# Designing a minibinder for a STAS/SEC14 domain protein

The target, a STAS/SEC14 domain-containing protein from Polyangiaceae: MSTSSSFEERFGPHRLRFEAPNQICTVLDGSLSVDEAQGIIDRIYEIGRKHGPLLSMLDVTRYKTSGERVRQVFLRGSTERIPVVAGAIFGASFPIRIAMSMVLTAGAHILPSRFSFPVTFVATEAEARAWLASHRPADSERTGPGELLPTGT

The starting minibinder, 74 residues long: QKLSKKERKEKREKKIKEIKKLYEKQKKAFRREAKKEKKKGNPEEIKEAVKEALKEMKEFFTFSVEFMKENIFN

Co-folded model of the target and the binder:
Amino acid sequence: MSTSSSFEERFGPHRLRFEAPNQICTVLDGSLSVDEAQGIIDRIYEIGRKHGPLLSMLDVTRYKTSGERVRQVFLRGSTERIPVVAGAIFGASFPIRIAMSMVLTAGAHILPSRFSFPVTFVATEAEARAWLASHRPADSERTGPGELLPTGT
Amino acid sequence: QKLSKKERKEKREKKIKEIKKLYEKQKKAFRREAKKEKKKGNPEEIKEAVKEALKEMKEFFTFSVEFMKENIFN
Repeated sequence: MSTSSSFEERFGPHRLRFEAPNQICTVLDGSLSVDEAQGIIDRIYEIGRKHGPLLSMLDVTRYKTSGERVRQVFLRGSTERIPVVAGAIFGASFPIRIAMSMVLTAGAHILPSRFSFPVTFVATEAEARAWLASHRPADSERTGPGELLPTGT
Repeated sequence: QKLSKKERKEKREKKIKEIKKLYEKQKKAFRREAKKEKKKGNPEEIKEAVKEALKEMKEFFTFSVEFMKENIFN
């Protein structure tokens, strides 16, 4: 008889929503400042400590690139593993996809213990939610017969 | 017993080589994706985005090398 509540917080124009039991949804609107980027990542760590491994959905439809200092926030922080087991990003324009891919790829190489989770770029929220559902933590993983599978992301 | 200056330098050079290989792989994948985007429509706009993205990749590679120097050397 426990209840988990969804909640939403703002970091400037950006929103971070928790959807129980284990999903976060971030909406980026405009450019991120260093403080906003730091605040969001710190909050994700807090949520993960409380709720365990998270599925992360990121809406970048209205996001604008934010420069090198903001990108550096994601590398300079804690070496603690980001508590995300899978991430899906939707709404990215081509330049935004490239910018985000650089940070994620470099992070996975430089700090693999921190950034070792799959990330995909998809067109829509529905596609993002479907992809995240297929990437639940290992104790929730389904085992299926060896059929022809879609090519991966 | 600490690693010598020579051993730390060799370790750093190895990591820098790994980052360079990753950077070249990323550029190749990016150019492949850019070809797809040009076929979808706006080639002038994609050309400018490619140019800017390559500049940002170089800047971030430079930062990544400096980050590793700070973590290895200190």

The site on the target is mostly helical. One stretch carries Glu68, Arg71, Gln72, Leu75 and Arg76. The other runs from Phe94 to Leu111 and includes Pro95, Ile98, Met102, His109 and Ile110.

Every structure and outcome here is a computed prediction, untested by experiment. Each design is made from, and compared with, the best so far, called the working design.

## 1. F30V

Is there any binding penalty from F30V? None; the prediction is a gain. The starting binder has no reliable placement on the target, whereas this design docks with Val30, in its first helix, against target Ile98. The smaller side chain may let the helix settle, though there are no earlier contacts to compare. F30V becomes the working design.

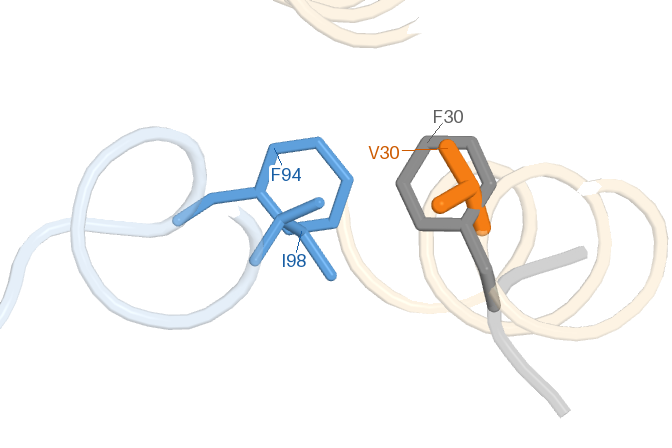
F30V beside target Phe94 and Ile98, with the old side chain gray, the new one orange and target residues blue. Throughout, dashed lines are the polar contacts of just the one model drawn; only those that persist from model to model count as bonds in the text.

## 2. F60W/F63Y

Does F60W/F63Y compromise binding? Yes, predicted binding is compromised. In the binder's second helix, Phe60 lies against target Glu68, Arg71, Leu75, Met102, Val103 and Ala106, while Phe63 meets target Gln72 and Leu75. With larger, more polar rings, the binder no longer docks convincingly. Neither substitution can be blamed alone, and both are dropped.

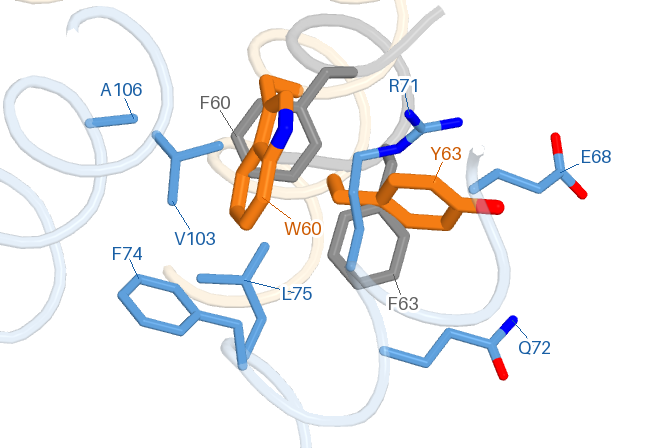
F60W/F63Y with target residues including Arg71, Gln72, Leu75 and Val103.

## 3. A49K

Might A49K make this a weaker binder? Yes, a weaker one is predicted. Binder Ala49, in the second helix, rests on target Pro95, and with lysine no dependable pose emerges. A long, charged side chain probably suits this nonpolar spot poorly. Alanine stays.

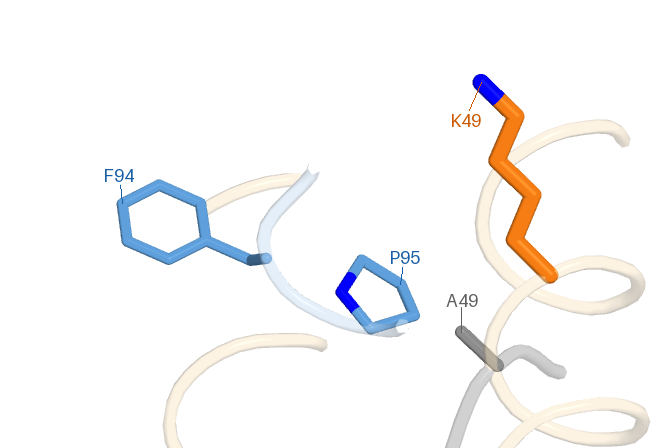
A49K beside target Phe94 and Pro95.

## 4. E56Q

Would the binder bind better or worse after E56Q? Better, according to the prediction. Binder Glu56, in the second helix, forms a salt bridge with target Arg71. Neutral glutamine still leans on that arginine but gives up the charge pairing, so the contacts do not explain the gain. E56Q joins the working design.

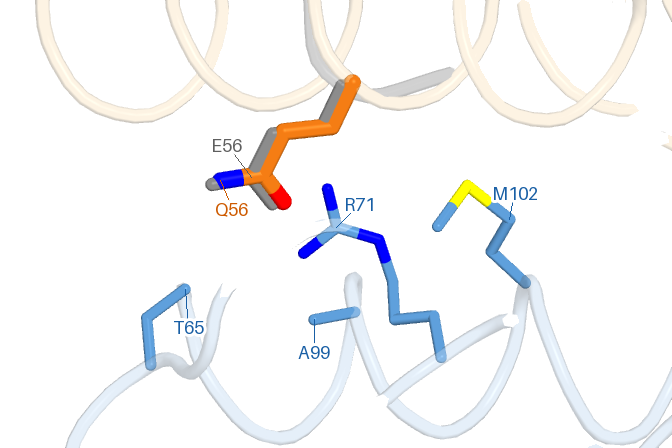
E56Q near target Thr65, Arg71, Ala99 and Met102, with the old binder overlaid on the new pose.

## 5. F60M

What is the effect of F60M on binding? Strongly unfavourable: modelled binding suffers greatly. Methionine keeps target Arg71, Leu75, Met102 and Val103 but misses Glu68 and Ala106. Binder Ile19 also parts from target His109 and Ile110. A flexible chain seems a poor replacement for the broad ring, and Phe60 stays.

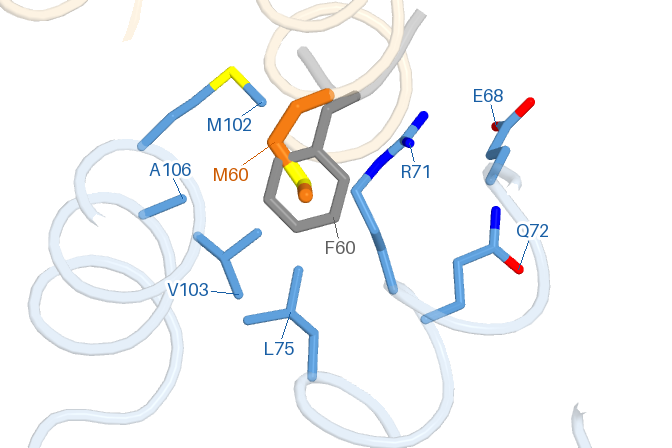
F60M among target residues including Glu68, Arg71, Leu75, Met102 and Ala106.

## 6. E33M

Does E33M carry a binding penalty? None is predicted, and no bonus either. Binder Glu33, in the first helix, touches target Phe94 and forms a salt bridge with Arg97. Methionine loses the bridge and lies along target Phe94, Arg97 and Ile98, so added packing may offset the lost attraction. The working design is unchanged.

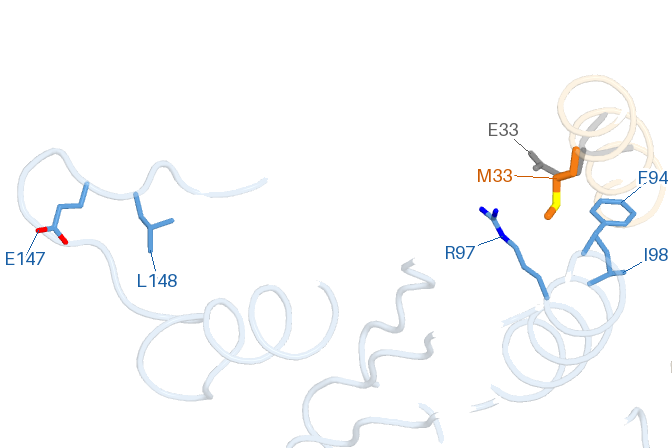
E33M with target residues including Phe94, Arg97 and Ile98.

## 7. A53L

Is binding compromised by A53L? No, it is predicted to strengthen. Binder Ala53, in the second helix, only grazes target Ile98, while leucine reaches Phe94, Pro95, Ile98 and Ala99. Filling this hydrophobic patch apparently outweighs losing the contacts of binder Val30 with target Ile98 and binder Ala49 with target Phe94. A53L is carried forward.

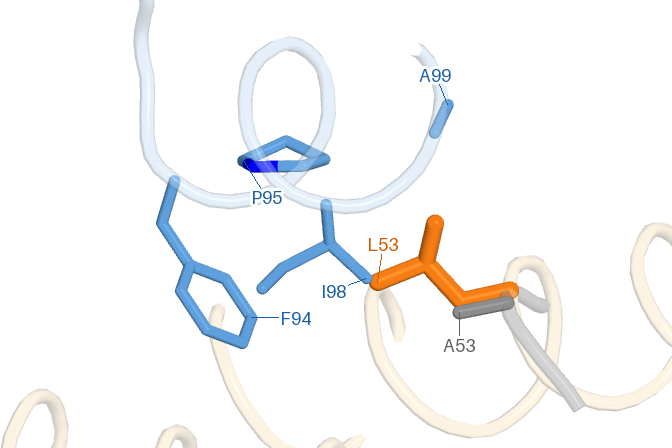
A53L beside target Phe94, Pro95, Ile98 and Ala99.

## 8. L53W

Could L53W leave the binder weaker? Yes, far weaker in the prediction. Tryptophan touches target Ile98 and hydrogen-bonds to its backbone, but gives up Phe94, Pro95 and Ala99. Binder Ile19 loses target His109, although binder Val30 regains target Ile98 and binder Gln56 hydrogen-bonds to target Arg71. The rigid ring is probably too large to sit where leucine does. Leu53 stays.

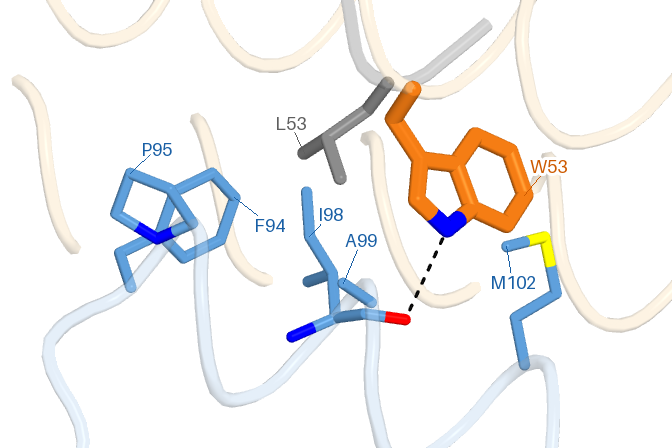
L53W beside target Phe94, Pro95, Ile98, Ala99 and Met102.

## 9. E59R

Is binding better or worse after E59R? Worse, the model suggests. Binder Glu59, in the second helix, sits against the like-charged target Glu68 but forms a salt bridge with target Arg71. Arginine keeps the Glu68 contact and loses the bridge. That loss seems to outweigh both the relieved repulsion and a new hydrogen bond from binder Gln56 to target Arg71. E59R is dropped.

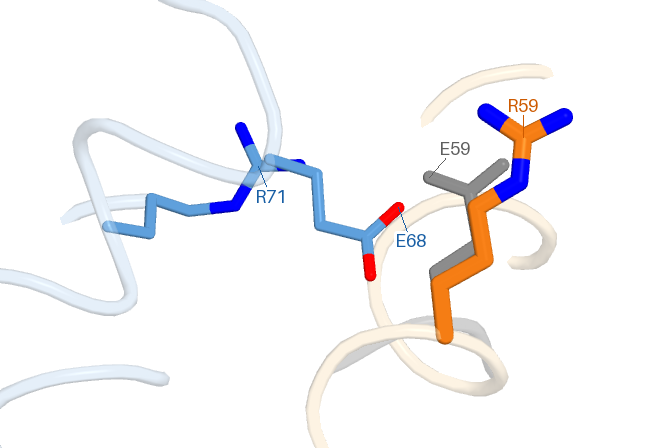
E59R beside target Glu68 and Arg71.

## 10. E59Y

How does E59Y affect binding? Unfavourably: computed binding suffers. Tyrosine also rests on target Glu68 and cannot form the salt bridge to Arg71. Since neutral and positive replacements both fare worse, the negative charge appears useful here. Binder Glu59 stays.

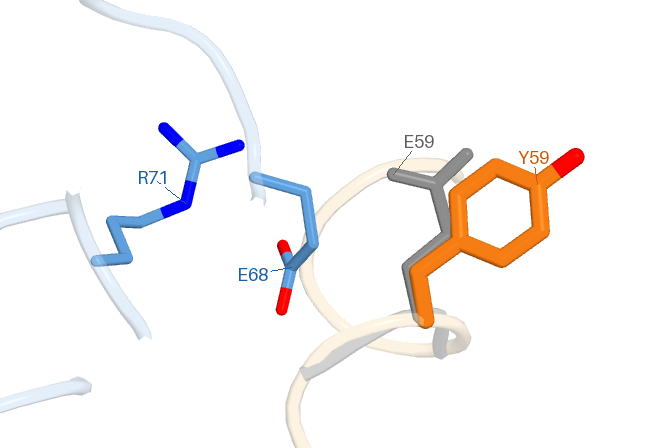
E59Y beside target Glu68 and Arg71.

## 11. F60M

Is there a penalty from F60M now that the binder carries Leu53? Yes, a penalty is predicted again, though a less severe one. Methionine holds target Leu75, Met102, Val103 and Ala106 but loses Glu68 and Arg71. Binder Ser64 picks up target Ile110, while binder Ile19 and Phe67 leave target His109 and Leu75, respectively. The ring seems to span this site better, and it stays.

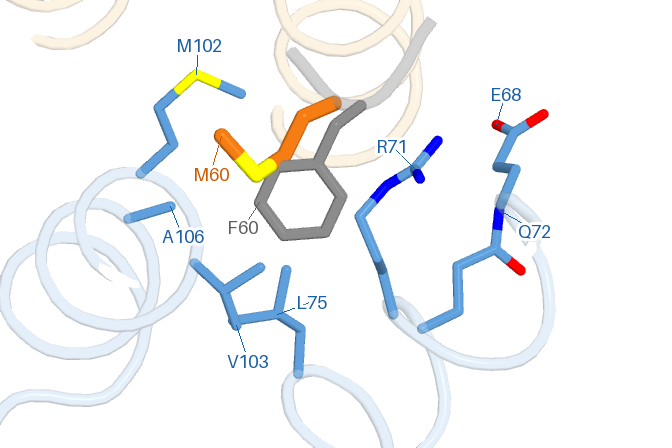
F60M among target residues including Glu68, Arg71, Leu75, Met102 and Val103.

## 12. F61P/I72P

Does F61P/I72P compromise binding? Yes, severely, in the prediction. Binder Phe61, in the second helix, covers target Met102 and Ala106, and binder Ile72, in a loop, meets target Ile110. With the prolines, no trustworthy pose remains. Proline lacks the backbone hydrogen that a helix needs, so distortion at position 61 is plausible, but the two effects cannot be separated. Neither substitution is kept.

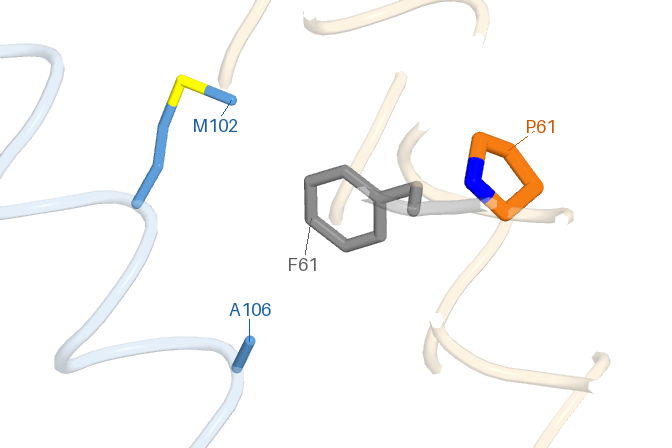
F61P beside target Met102 and Ala106.

## 13. Q26M/A34G

Might Q26M/A34G make a weaker binder? No, a stronger one is expected. Both positions lie in the binder's first helix. Gln26 touches target Thr105, and methionine adds a nonpolar contact with target Met102. Position 34 only brushes target Phe94, before and after, and binder Ala49 regains contact with that ring. The added packing may help, but neither substitution is tried alone. Both join the working design.

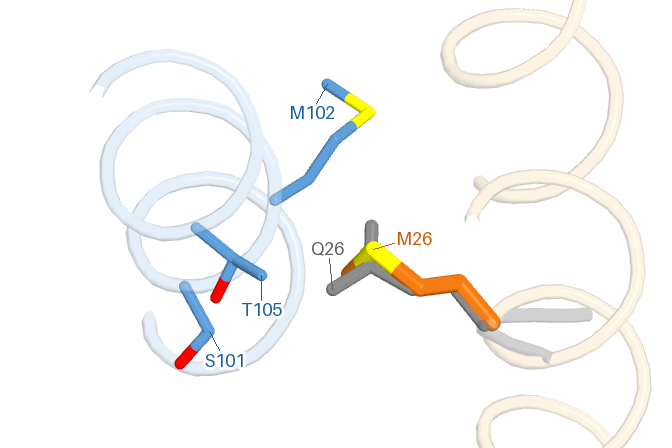
Q26M beside target Ser101, Met102 and Thr105.

## 14. F67L

Would binding be better or worse with F67L? Worse, by prediction. Binder Phe67, in the second helix, bridges target Leu75 and Ile110, whereas leucine reaches only Leu75, probably because it is shorter. Binder Ile19 and Ala49 also lose target His109 and Phe94, respectively. Phe67 stays.

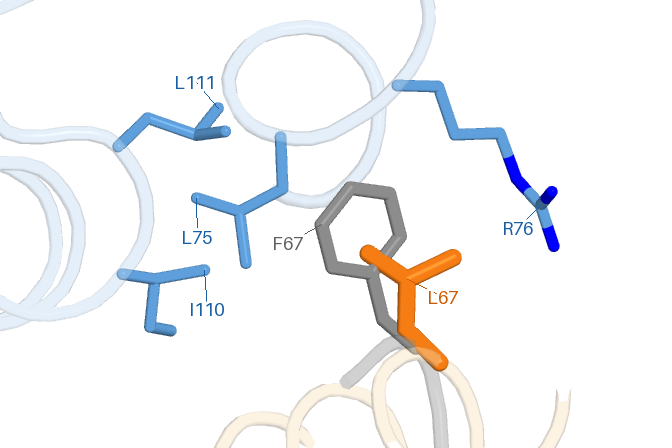
F67L beside target Leu75, Arg76, Ile110 and Leu111.

## 15. F60E

What effect does F60E have on binding? A very unfavourable one: predicted binding falls sharply. Glutamate forms a salt bridge with target Arg71 but abandons Glu68, Leu75, Met102 and Val103. Binder Ile19, Gln56 and Phe61 lose contacts too. The charge pairing apparently cannot replace the hydrophobic packing, and F60E is dropped.

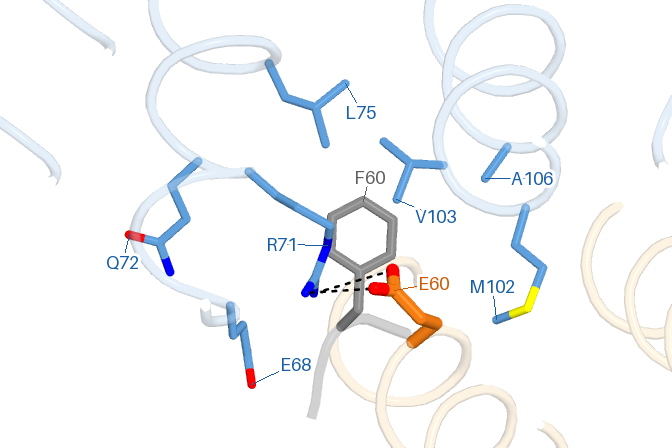
F60E among target residues including Glu68, Arg71, Leu75, Met102 and Val103.

## 16. A49Q

Does A49Q cost any binding? The prediction shows no cost and no gain. Binder Ala49 now touches target Phe94, and glutamine meets target Pro95 instead, seemingly an even trade. This hints that lysine's earlier trouble involves more than size, although the working design has since changed. Alanine stays.

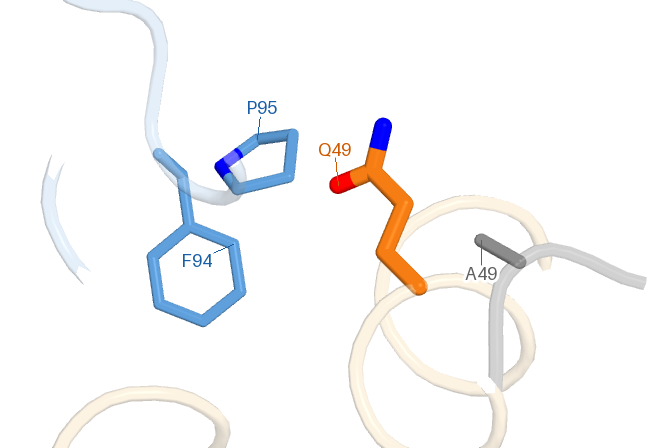
A49Q beside target Phe94 and Pro95.

## 17. I19S

Is binding compromised by I19S? No, modelled binding is intact. Binder Ile19, in the first helix, lies against target His109 and Ile110, while serine hydrogen-bonds to His109. Binder Lys15 gains packing and a backbone hydrogen bond with that histidine, binder Glu59 regains its salt bridge to target Arg71, and binder Phe61 loses target Ala106. Polar gains may balance the lost packing. I19S is not carried forward.

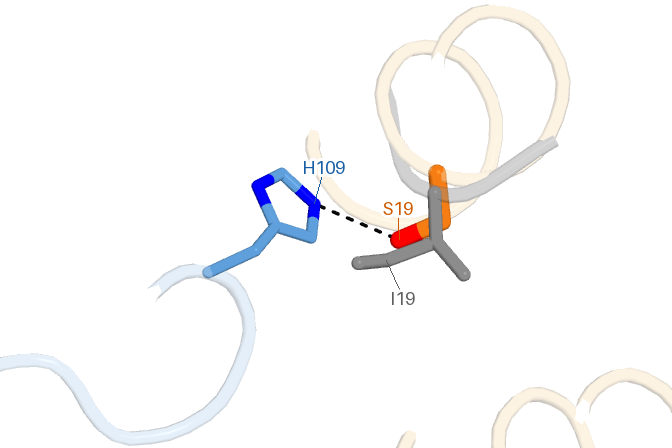
I19S beside target His109, with the old binder overlaid on the new pose.

## The best design

The best design carries Q26M/F30V/A34G/A53L/E56Q. It is predicted to bind far better than the start, with a confidently modelled interface.

Its sequence: QKLSKKERKEKREKKIKEIKKLYEKMKKAVRREGKKEKKKGNPEEIKEAVKELLKQMKEFFTFSVEFMKENIFN

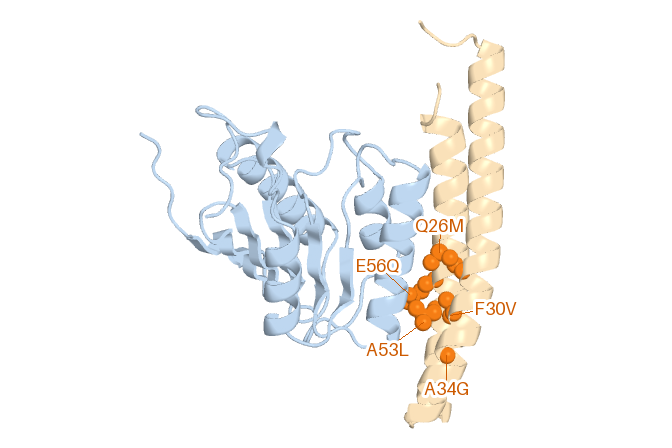
The final complex, with the target pale blue, the binder pale orange and side chains that differ from the start as orange spheres.

## What this target wants

The predictions favour a hydrophobic face on the binder's second helix. Phenylalanine at position 60, over target Leu75, Met102 and Val103, outperforms methionine and glutamate. At 53, medium-sized leucine suits the patch around target Ile98 better than alanine or tryptophan. At 67, phenylalanine has the reach to join target Leu75 and Ile110. Binder Phe61, Phe63 and Ile72 extend this surface. On the first helix, the predictions prefer valine to phenylalanine at 30 and favour Met26 together with Gly34.

Near target Arg71, they favour glutamine at binder position 56 and glutamate at 59, although the latter's salt bridge is absent from the final model. Binder positions 19, 33 and 49 tolerate serine, methionine and glutamine, respectively.

The predictions argue against lysine at 49, the paired larger rings at 60 and 63, the paired prolines at 61 and 72, and trading broad packing at 53 or 60 for a hydrogen bond or salt bridge.